Mutating a minibinder against a Bacillota dUTPase

The target is a dUTPase from Bacillota, with this sequence: MNINRLFDMQRALDLHIETEHQLTEENLFDRKILALLVELGELANETRCFKFWSQKPASEPAVILEEFVDGVHFILSLGIECGFGESAAIEPQEKGESLSHQFLNLYHLIDTFKASRTLEDFNVLLGAYISLAEMLGFSEEQIERAYVEKNEVNYERQRQGY

The starting minibinder is: NRSDENDEIRRRMSAAYFALMRELAATAERLGRDSPAYRVVARRLGRVDRARDRFKRRHLRPWDD

Backbone model:
């Protein structure tokens, strides 16, 4: 996966959004962290991995991939907020014992990154998020393609105001 | 079964959304964001996207399904 291409695309999108809403002078770190925490929950909802009271299957792969890519947007946006867009790397991480464990570990890593704001913790978080993709059955090519497509939708959402 | 009906509606909305998303990206690449063709696809996508979001909000409940 070409992470530098994705950072370039995300930087352009973030500038577009922040300019449209007159936020280019604002510190958005905490709101972006909260958005990522919410998005991780929305992704978990689509997997249904934690719903021990239900036998319904997970959502269709395309739906899960869309929510996964929304998380990629927020992680890249956080990297840009911290100035990591040139130095970031996917730090390889072991997969959790289950989807639920992987989600819980990701919540922990988000909090660790929030507290430290370091490149090292960012790279671990990014790597753990990519490990979740592998557990969900998505290739890096699928993720990159879906990111590019969703990025266009996000541009259009801003233009239309929805 | 109401839950099964809602799941089917959601699947159909998502299929329409993803088809339009792919078409929007392809049209942007081929003809550009300012082209009339892009604007047609963008309007259709916006309607489906908003309908899909409104459906989700009306039917999300804790412990439901």
């Amino acid at each position: 996966m070409n992470i530098n291409r994705l950072f370039d695309m995300q930087r352009a999108l973030d500038l577009h959004i922040e300019t449209e809403h007159q936020l280019t002078e604002e510190n958005l770190f905490d709101r972006k962290i909260l958005a990522l925490l919410v998005e991780l929950g929305e992704l978990a909802n689509e997997t249904r991995c934690f719903k021990f009271w239900s036998q319904k299957p997970a959502s269709e792969p395309a739906v899960i991939l869309e929510e996964f890519v929304d998380g990629v947007h927020f992680i890249l946006s956080l990297g840009i907020e911290c100035g990591f867009g040139e130095s970031a790397a996917i730090e390889p991480q072991e997969k959790g014992e289950s989807l639920s464990h992987q989600f819980l570990n990701l919540y922990h890593l988000i909090d660790t990154f929030k507290a430290s704001r370091t490149l090292e913790d960012f790279n671990v978080l990014l790597g753990a998020y990519i490990s979740l993709a592998e557990m969900l059955g998505f290739s890096e090519e699928q993720i990159e393609r879906a990111y590019v497509e969703k990025n266009e939708v996000n541009y259009e959402r801003q233009r239309q105001g929805y | 079964n109401r839950s099964d009906e809602n799941d089917e509606i959601r699947r159909r909305m998502s299929a329409a959304y993803f088809a339009l998303m792919r078409e929007l990206a392809a049209t942007a690449e081929r003809l550009g964001r300012d082209s009339p063709a892009y604007r047609v696809v963008a309007r259709r996508l916006g309607r489906v996207d908003r309908a899909r979001d409104r459906f989700k909000r009306r039917h999300l409940r804790p412990w439901d399904d």

All structures and outcomes here are computed by a model, not measured in an assay.

The predicted binding outcome for Ser3→Tyr/Leu24→Trp/Trp63→Ser, compared with the starting design, is a large loss. Originally, binder Ser3 hydrogen-bonds to target Lys56, Leu24 in the binder's first helix rests against target Glu152, Val153 and Glu156, and Trp63 in its tail lies against target Phe52 and Trp53. The mutant cannot be placed reliably on the target. Crowding at position 24 or lost aromatic packing at 63 could be responsible, but the mutations cannot be separated.

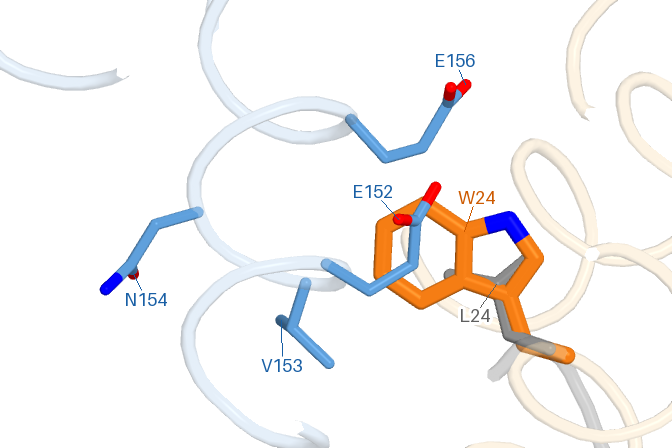
Leu24→Trp is overlaid on the earlier pose near target Glu152, Val153, Asn154 and Glu156, with the old side chain gray, the new one orange and target residues blue. Only one of the repeated predictions is pictured each time, with dashes for its possible hydrogen bonds; the description keeps to bonds found in a majority of the models.

For the Ala28→Arg mutant, the predicted strength of binding grows greatly. Alanine, in the first helix, hardly reaches target Glu152, whereas arginine lies along it and forms a salt bridge. A long, positive side chain appears well suited to this acidic spot. Binder Tyr38 also gains a hydrogen bond and packing with target Glu156. This mutant becomes the parent sequence, the best design so far, on which further mutations are made.

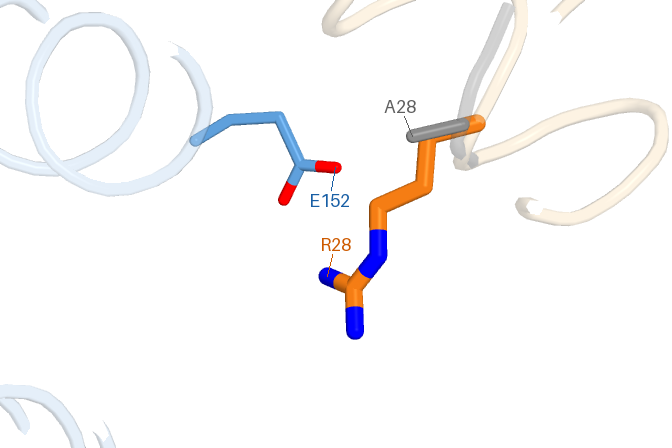
Ala28→Arg is shown with target Glu152.

When binding is modelled for Arg52→Met, the result is a large loss relative to the parent sequence. Arg52, in the binder's second helix, forms a salt bridge with target Glu66. Methionine keeps much of the length but has no charge, and the mutant finds no dependable position on the target, suggesting that this pairing helps anchor the binder.

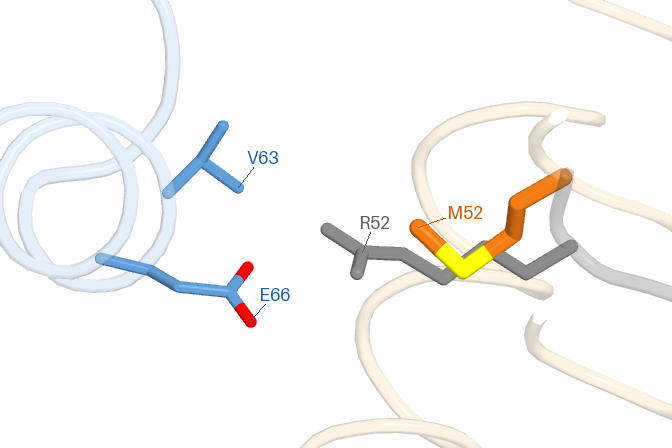
Arg52→Met is shown with target Val63 and Glu66.

Versus the parent sequence, Gly46→Val/Asp49→Ser is predicted to bind better. In the second helix, valine packs against target Glu156, Arg157 and Gln160, where glycine offers almost nothing. Serine gives up aspartate's contacts with target Tyr162 and replaces its salt bridge to target Arg157 with a hydrogen bond, while binder Asp53 takes over the charge pairing. Better filling may explain the gain, though neither mutation is tested alone. Both are carried forward.

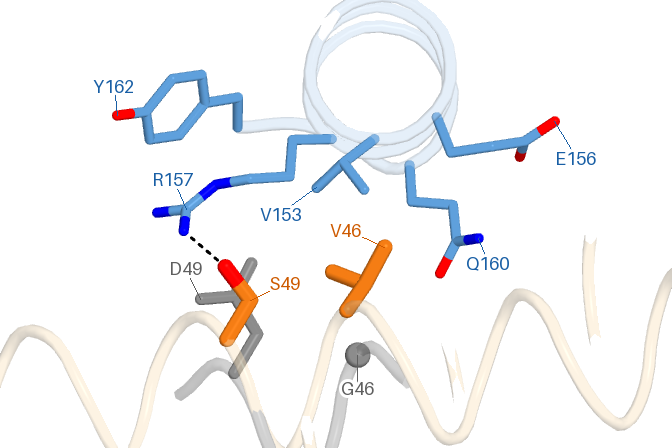
Gly46→Val/Asp49→Ser is shown with target Glu156, Arg157, Gln160 and Tyr162.

The computed binding outcome for Arg11→Tyr/Arg52→Asn, set against the parent sequence, is a large loss. Position 11, in the first helix, only grazes target Glu60 with either side chain. Asparagine at 52 is short and neutral, and its loss of the salt bridge to target Glu66 is the likelier cause.

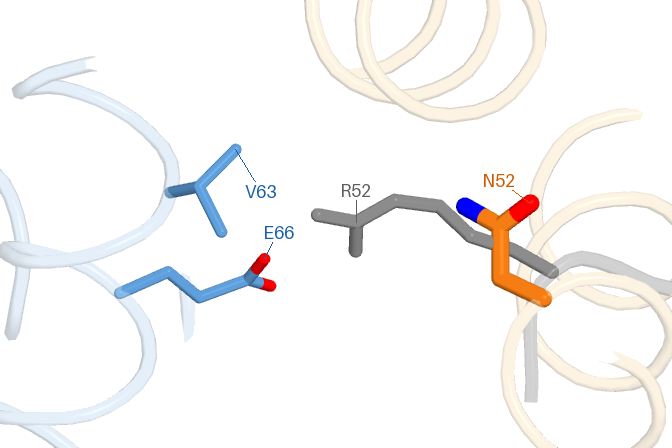
Arg52→Asn is shown with target Val63 and Glu66.

For Arg28→Asn/Arg52→Asn/Lys56→His, the expected strength of binding shrinks sharply. In the parent sequence, these binder residues form salt bridges: Arg28 with target Glu152, Arg52 with target Glu66, and Lys56, in the second helix, with target Glu46 and Glu67. The mutant's placement is too uncertain to read contacts from, but stripping positive charge from opposite these glutamates is a plausible explanation.

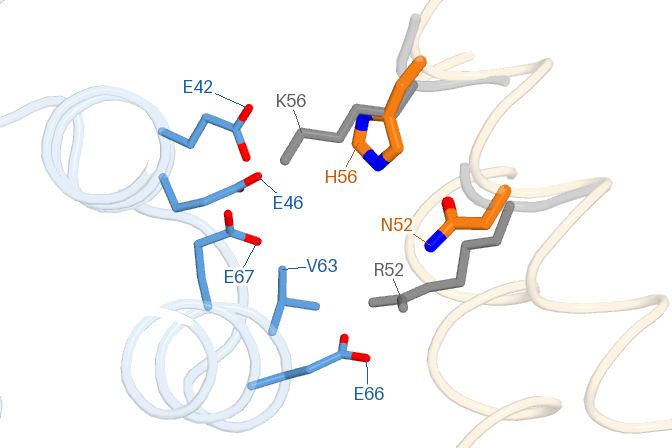
Arg52→Asn/Lys56→His is overlaid on the earlier pose near target Glu46, Glu66 and Glu67.

Binding is next modelled for Arg50→His/Arg52→His/Lys56→His, and the result is a large loss relative to the parent sequence. Binder His50 removes a positive charge from beside target Arg157 and packs against target Tyr162. However, binder His52 keeps only a hydrogen bond to target Glu66, position 56 loses its salt bridges, and the binder shifts. Histidine, shorter and mostly uncharged, seems a poor substitute along this stretch of the second helix.

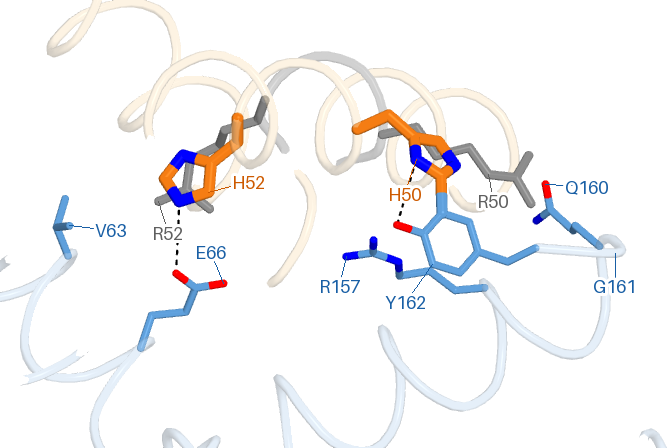
Arg50→His/Arg52→His is shown with target Glu66, Arg157 and Tyr162.

Versus the parent sequence, Arg43→Glu is predicted to bind about equally well. Either side chain at this second-helix position merely brushes target Gln160, which probably explains why even a charge reversal is tolerated. The parent sequence stays as it is.

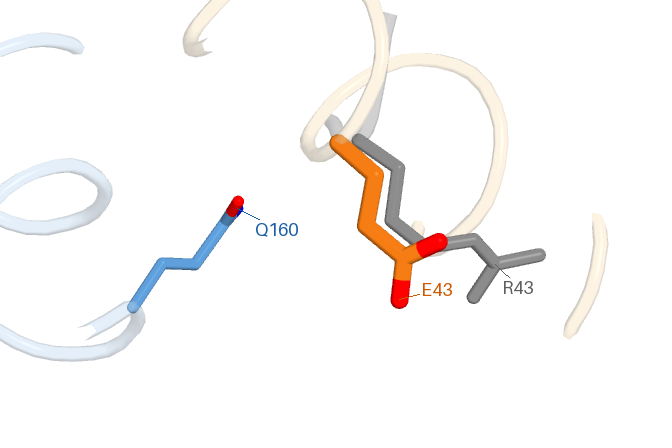
Arg43→Glu is shown with target Gln160.

The predicted binding outcome for Tyr17→Asn/Arg43→Ser, compared with the parent sequence, is a loss. Tyr17, in the binder's first helix, packs against target Glu66 and hydrogen-bonds to it, while the smaller asparagine scarcely reaches it. Position 43 remains peripheral, so the missing tyrosine probably accounts for the decline.

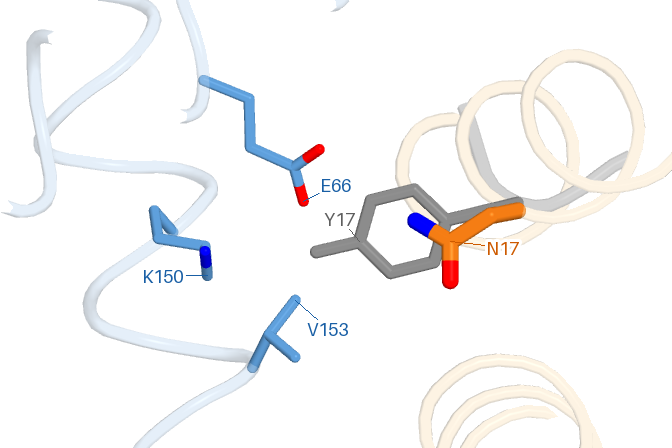
Tyr17→Asn is shown with target Glu66, Lys150 and Val153.

For Arg28→Ala/Arg43→Glu, the computed strength of binding falls steeply. Alanine still touches target Glu152 but cannot form a salt bridge, and farther away binder Arg10 loses its bridge to target Glu46. Since Arg43→Glu alone makes little difference, the loss points to position 28, where packing without charge appears insufficient.

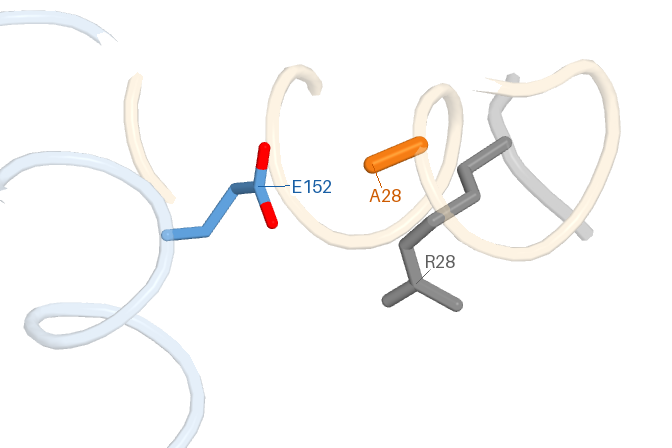
Arg28→Ala is shown with target Glu152.

When binding is computed for Ala42→Leu, the result is a loss relative to the parent sequence. Both side chains pack from the second helix against target Glu156, but the backbone hydrogen bond to target Gln160 disappears with leucine. Despite some new contacts nearby, binder Tyr17, Met21 and Leu24 also lose interactions. The extra bulk may keep the helices from seating closely.

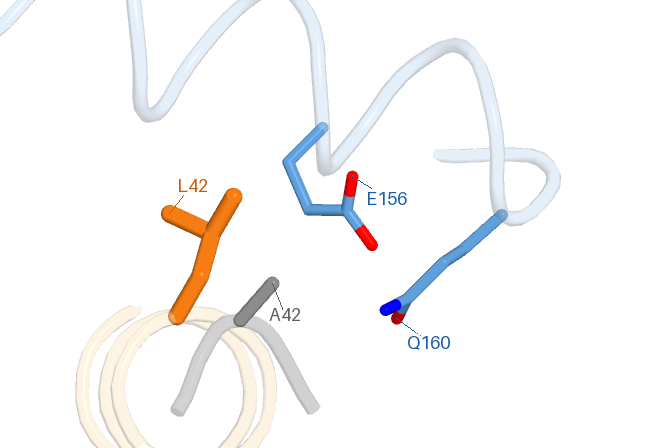
Ala42→Leu is shown with target Glu156 and Gln160.

Versus the parent sequence, Met21→Ala/Ala25→Trp/Arg43→Glu is predicted to bind better. In the first helix, position 21 gives up most of its packing against target Glu149 and Val153. Position 25, previously without a lasting contact, now lays a tryptophan against target Met9, Val148 and Glu152, while position 43 stays marginal. The broad ring covering a partly hydrophobic patch is the likeliest benefit, although the smaller residue one turn away may help. All three mutations enter the parent sequence.

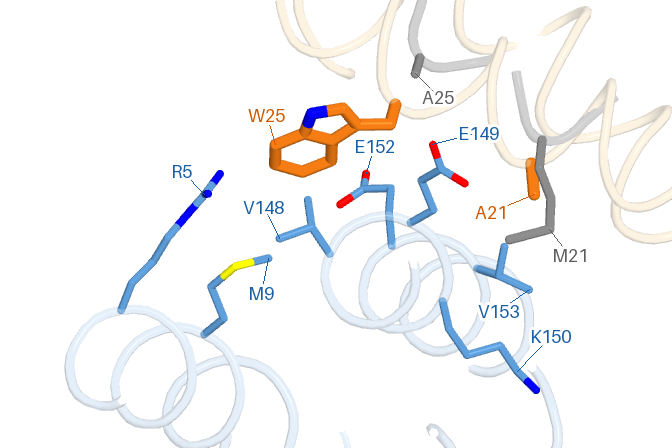
Met21→Ala/Ala25→Trp is shown with target Met9, Val148, Glu149, Glu152 and Val153.

The modelled binding outcome for Trp25→Arg, against this new parent sequence, is a loss. Arginine abandons the packing with target Met9, Val148 and Glu152 and only skims target Glu149. Despite the acidic neighbors, this site appears to reward a broad nonpolar surface more than a positive charge.

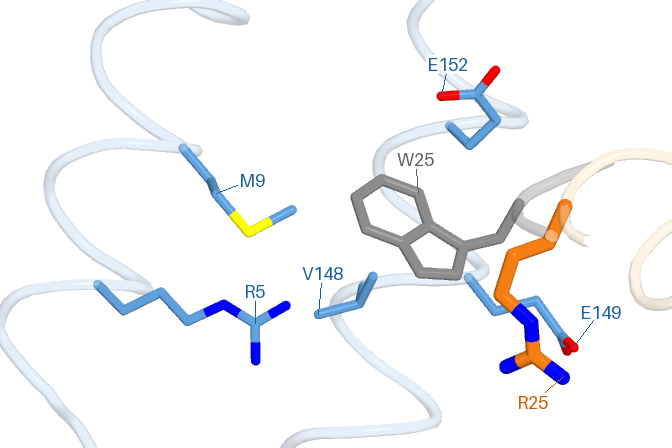
Trp25→Arg is shown with target Met9, Val148, Glu149 and Glu152.

For Leu60→Met, the predicted strength of binding holds about steady. Neither side chain makes a persistent target contact from this position in the binder's tail, so exchanging one hydrophobic residue for another presumably changes little. The mutation is not kept.

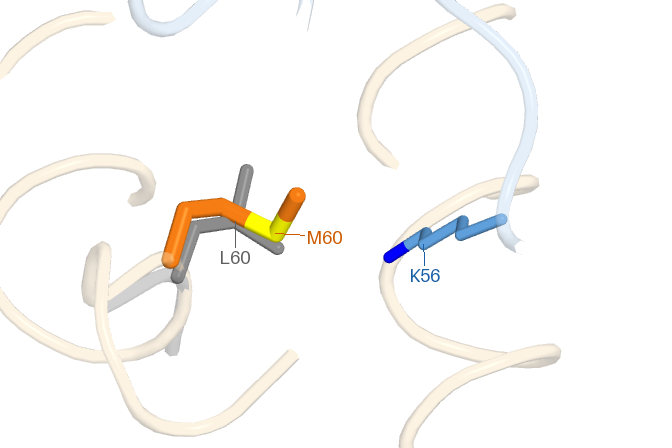
Leu60→Met is shown with target Lys56.

Binding is modelled for Asn1→Ser/Asp64→Ser, and the result is near parity with the parent sequence. Binder position 1 stays free of the target. In the tail, binder Ser64 gains a backbone hydrogen bond to target Lys51, and binder Asp65 a hydrogen bond to target Ser54. Such bonds may be worth little at an exposed chain end, where water competes for them. Neither mutation is kept.

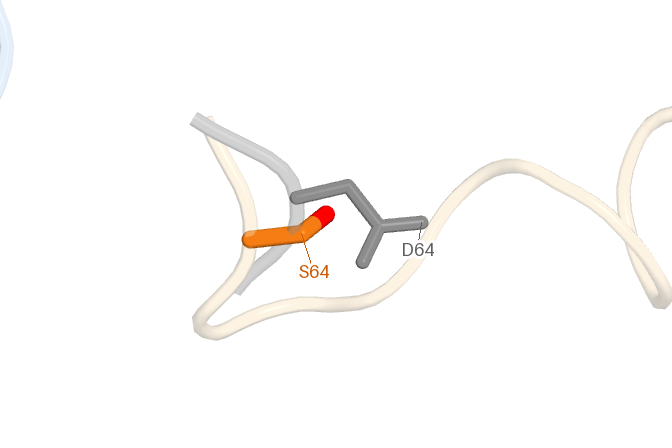
Asp64→Ser is shown with no target residue close enough to draw.

Versus the parent sequence, Arg11→Lys/Lys56→Gln is expected to bind worse. Binder Lys11 keeps the packing against target Glu60 and adds a salt bridge. Binder Lys56, by now only lightly in contact with target Glu46 and Glu67, gives way to a glutamine with no stable partner. Losing charge near those glutamates may matter, but the contacts do not clearly explain the result.

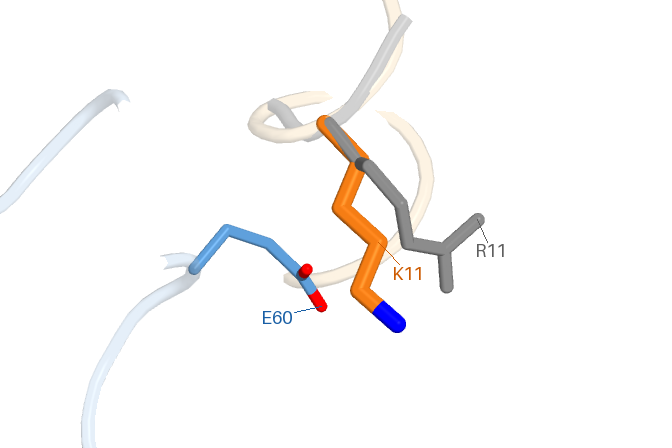
Arg11→Lys is shown with target Glu60.

The predicted binding outcome for Arg28→Ala/Glu43→Arg, compared with the parent sequence, is a large loss. Alanine loses the salt bridge and most of the packing with target Glu152, and binder Trp25 slips off target Met9. The arginine restored at 43 finds no lasting partner. This suggests that positive charge helps when it sits opposite a suitable residue and cannot simply be moved elsewhere.

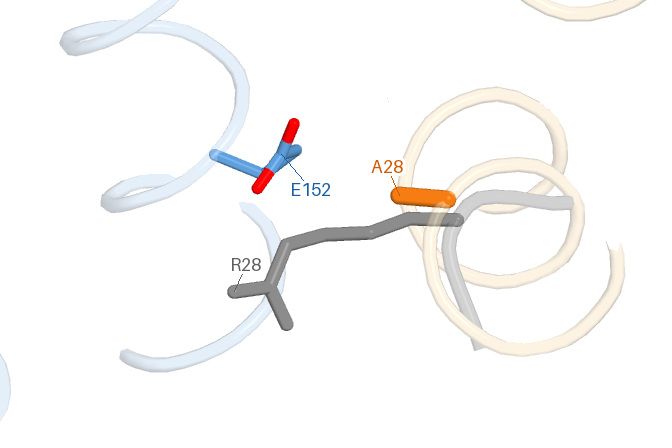
Arg28→Ala is shown beside target Glu152.

For Tyr17→Lys/Phe18→Ser, the modelled strength of binding shrinks greatly. Lysine trades tyrosine's hydrogen bond to target Glu66 for a salt bridge, but loses the packing with target Val153 and approaches the like-charged target Lys150. Next along the first helix, serine loses all of phenylalanine's packing against target Ala62, Val63 and Glu66. The new charge pair apparently cannot make up for removing both rings.

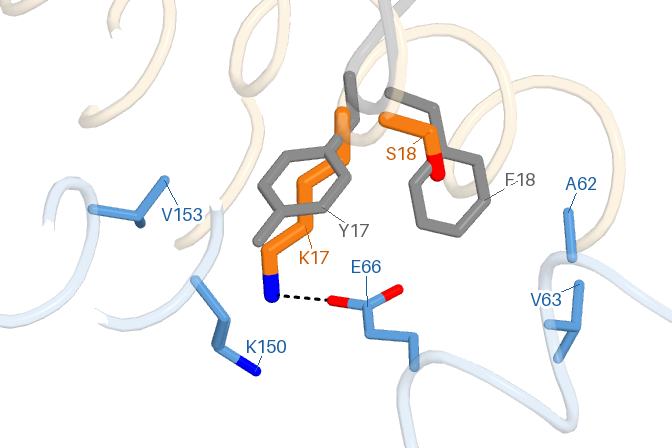
Tyr17→Lys/Phe18→Ser is shown with target Ala62, Val63, Glu66, Lys150 and Val153.

When binding is computed for Leu24→Tyr/Trp25→His, the result is a large loss relative to the parent sequence. Position 24 moves its packing from target Glu152 to Glu156. Histidine rests against target Glu149, leaving the tryptophan's patch at target Met9 and Val148, and binder Tyr17, Arg22 and Arg33 lose packing too. Removing the tryptophan probably contributes, and the bulkier residue at 24 may add to the cost.

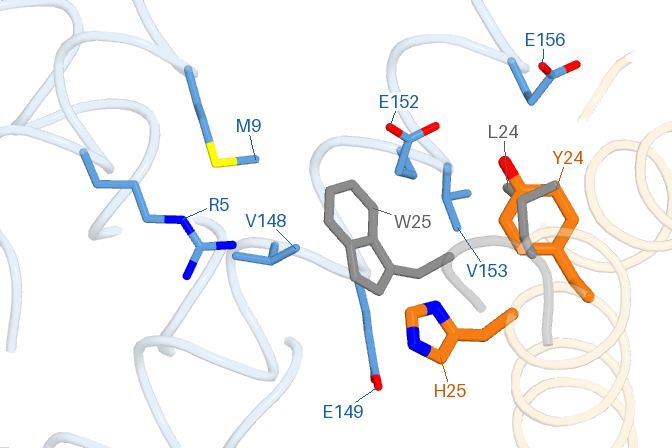
Leu24→Tyr/Trp25→His is shown with target Met9, Val148, Glu149, Glu152 and Glu156.

The best design overall carries Met21→Ala/Ala25→Trp/Ala28→Arg/Arg43→Glu/Gly46→Val/Asp49→Ser and is predicted to bind far better than the starting design. Its sequence is: NRSDENDEIRRRMSAAYFALARELWATRERLGRDSPAYRVVAERLVRVSRARDRFKRRHLRPWDD

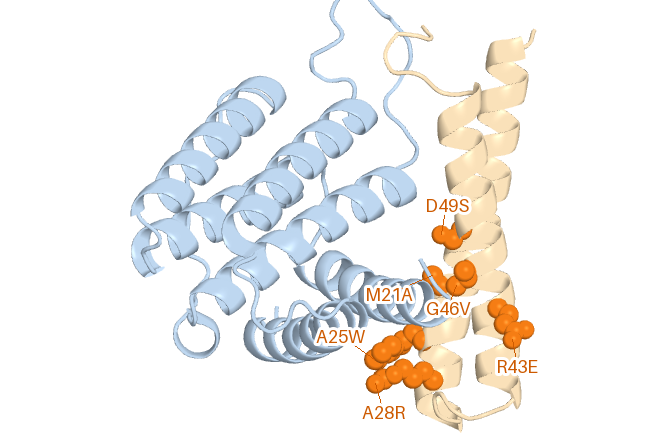
The whole final complex is shown with the target pale blue, the binder pale orange and the side chains that differ from the start as orange spheres.

Against this target, the predictions favor long, positive side chains placed opposite particular glutamates, above all binder Arg28 at target Glu152 and binder Arg52 at target Glu66. They also favor aromatic packing from the first helix, most clearly Trp25 over target Met9 and Val148. Combined mutations suggest keeping binder Tyr17 by target Glu66 and Val153, and binder Phe18 against target Ala62 and Val63. On the second helix, the preference is for a small alanine at 42, the pair Val46 and Ser49 facing target Arg157, and possibly a lysine at 56.

Binder positions 1, 43, 60 and 64 tolerate the neutral-outcome substitutions described above but offer no clear gain. The changes to avoid, by these predictions, are neutralizing binder Arg28 or Arg52, exchanging the interface's aromatic rings for small or charged side chains, and adding bulk at position 42 or, less certainly, at 24.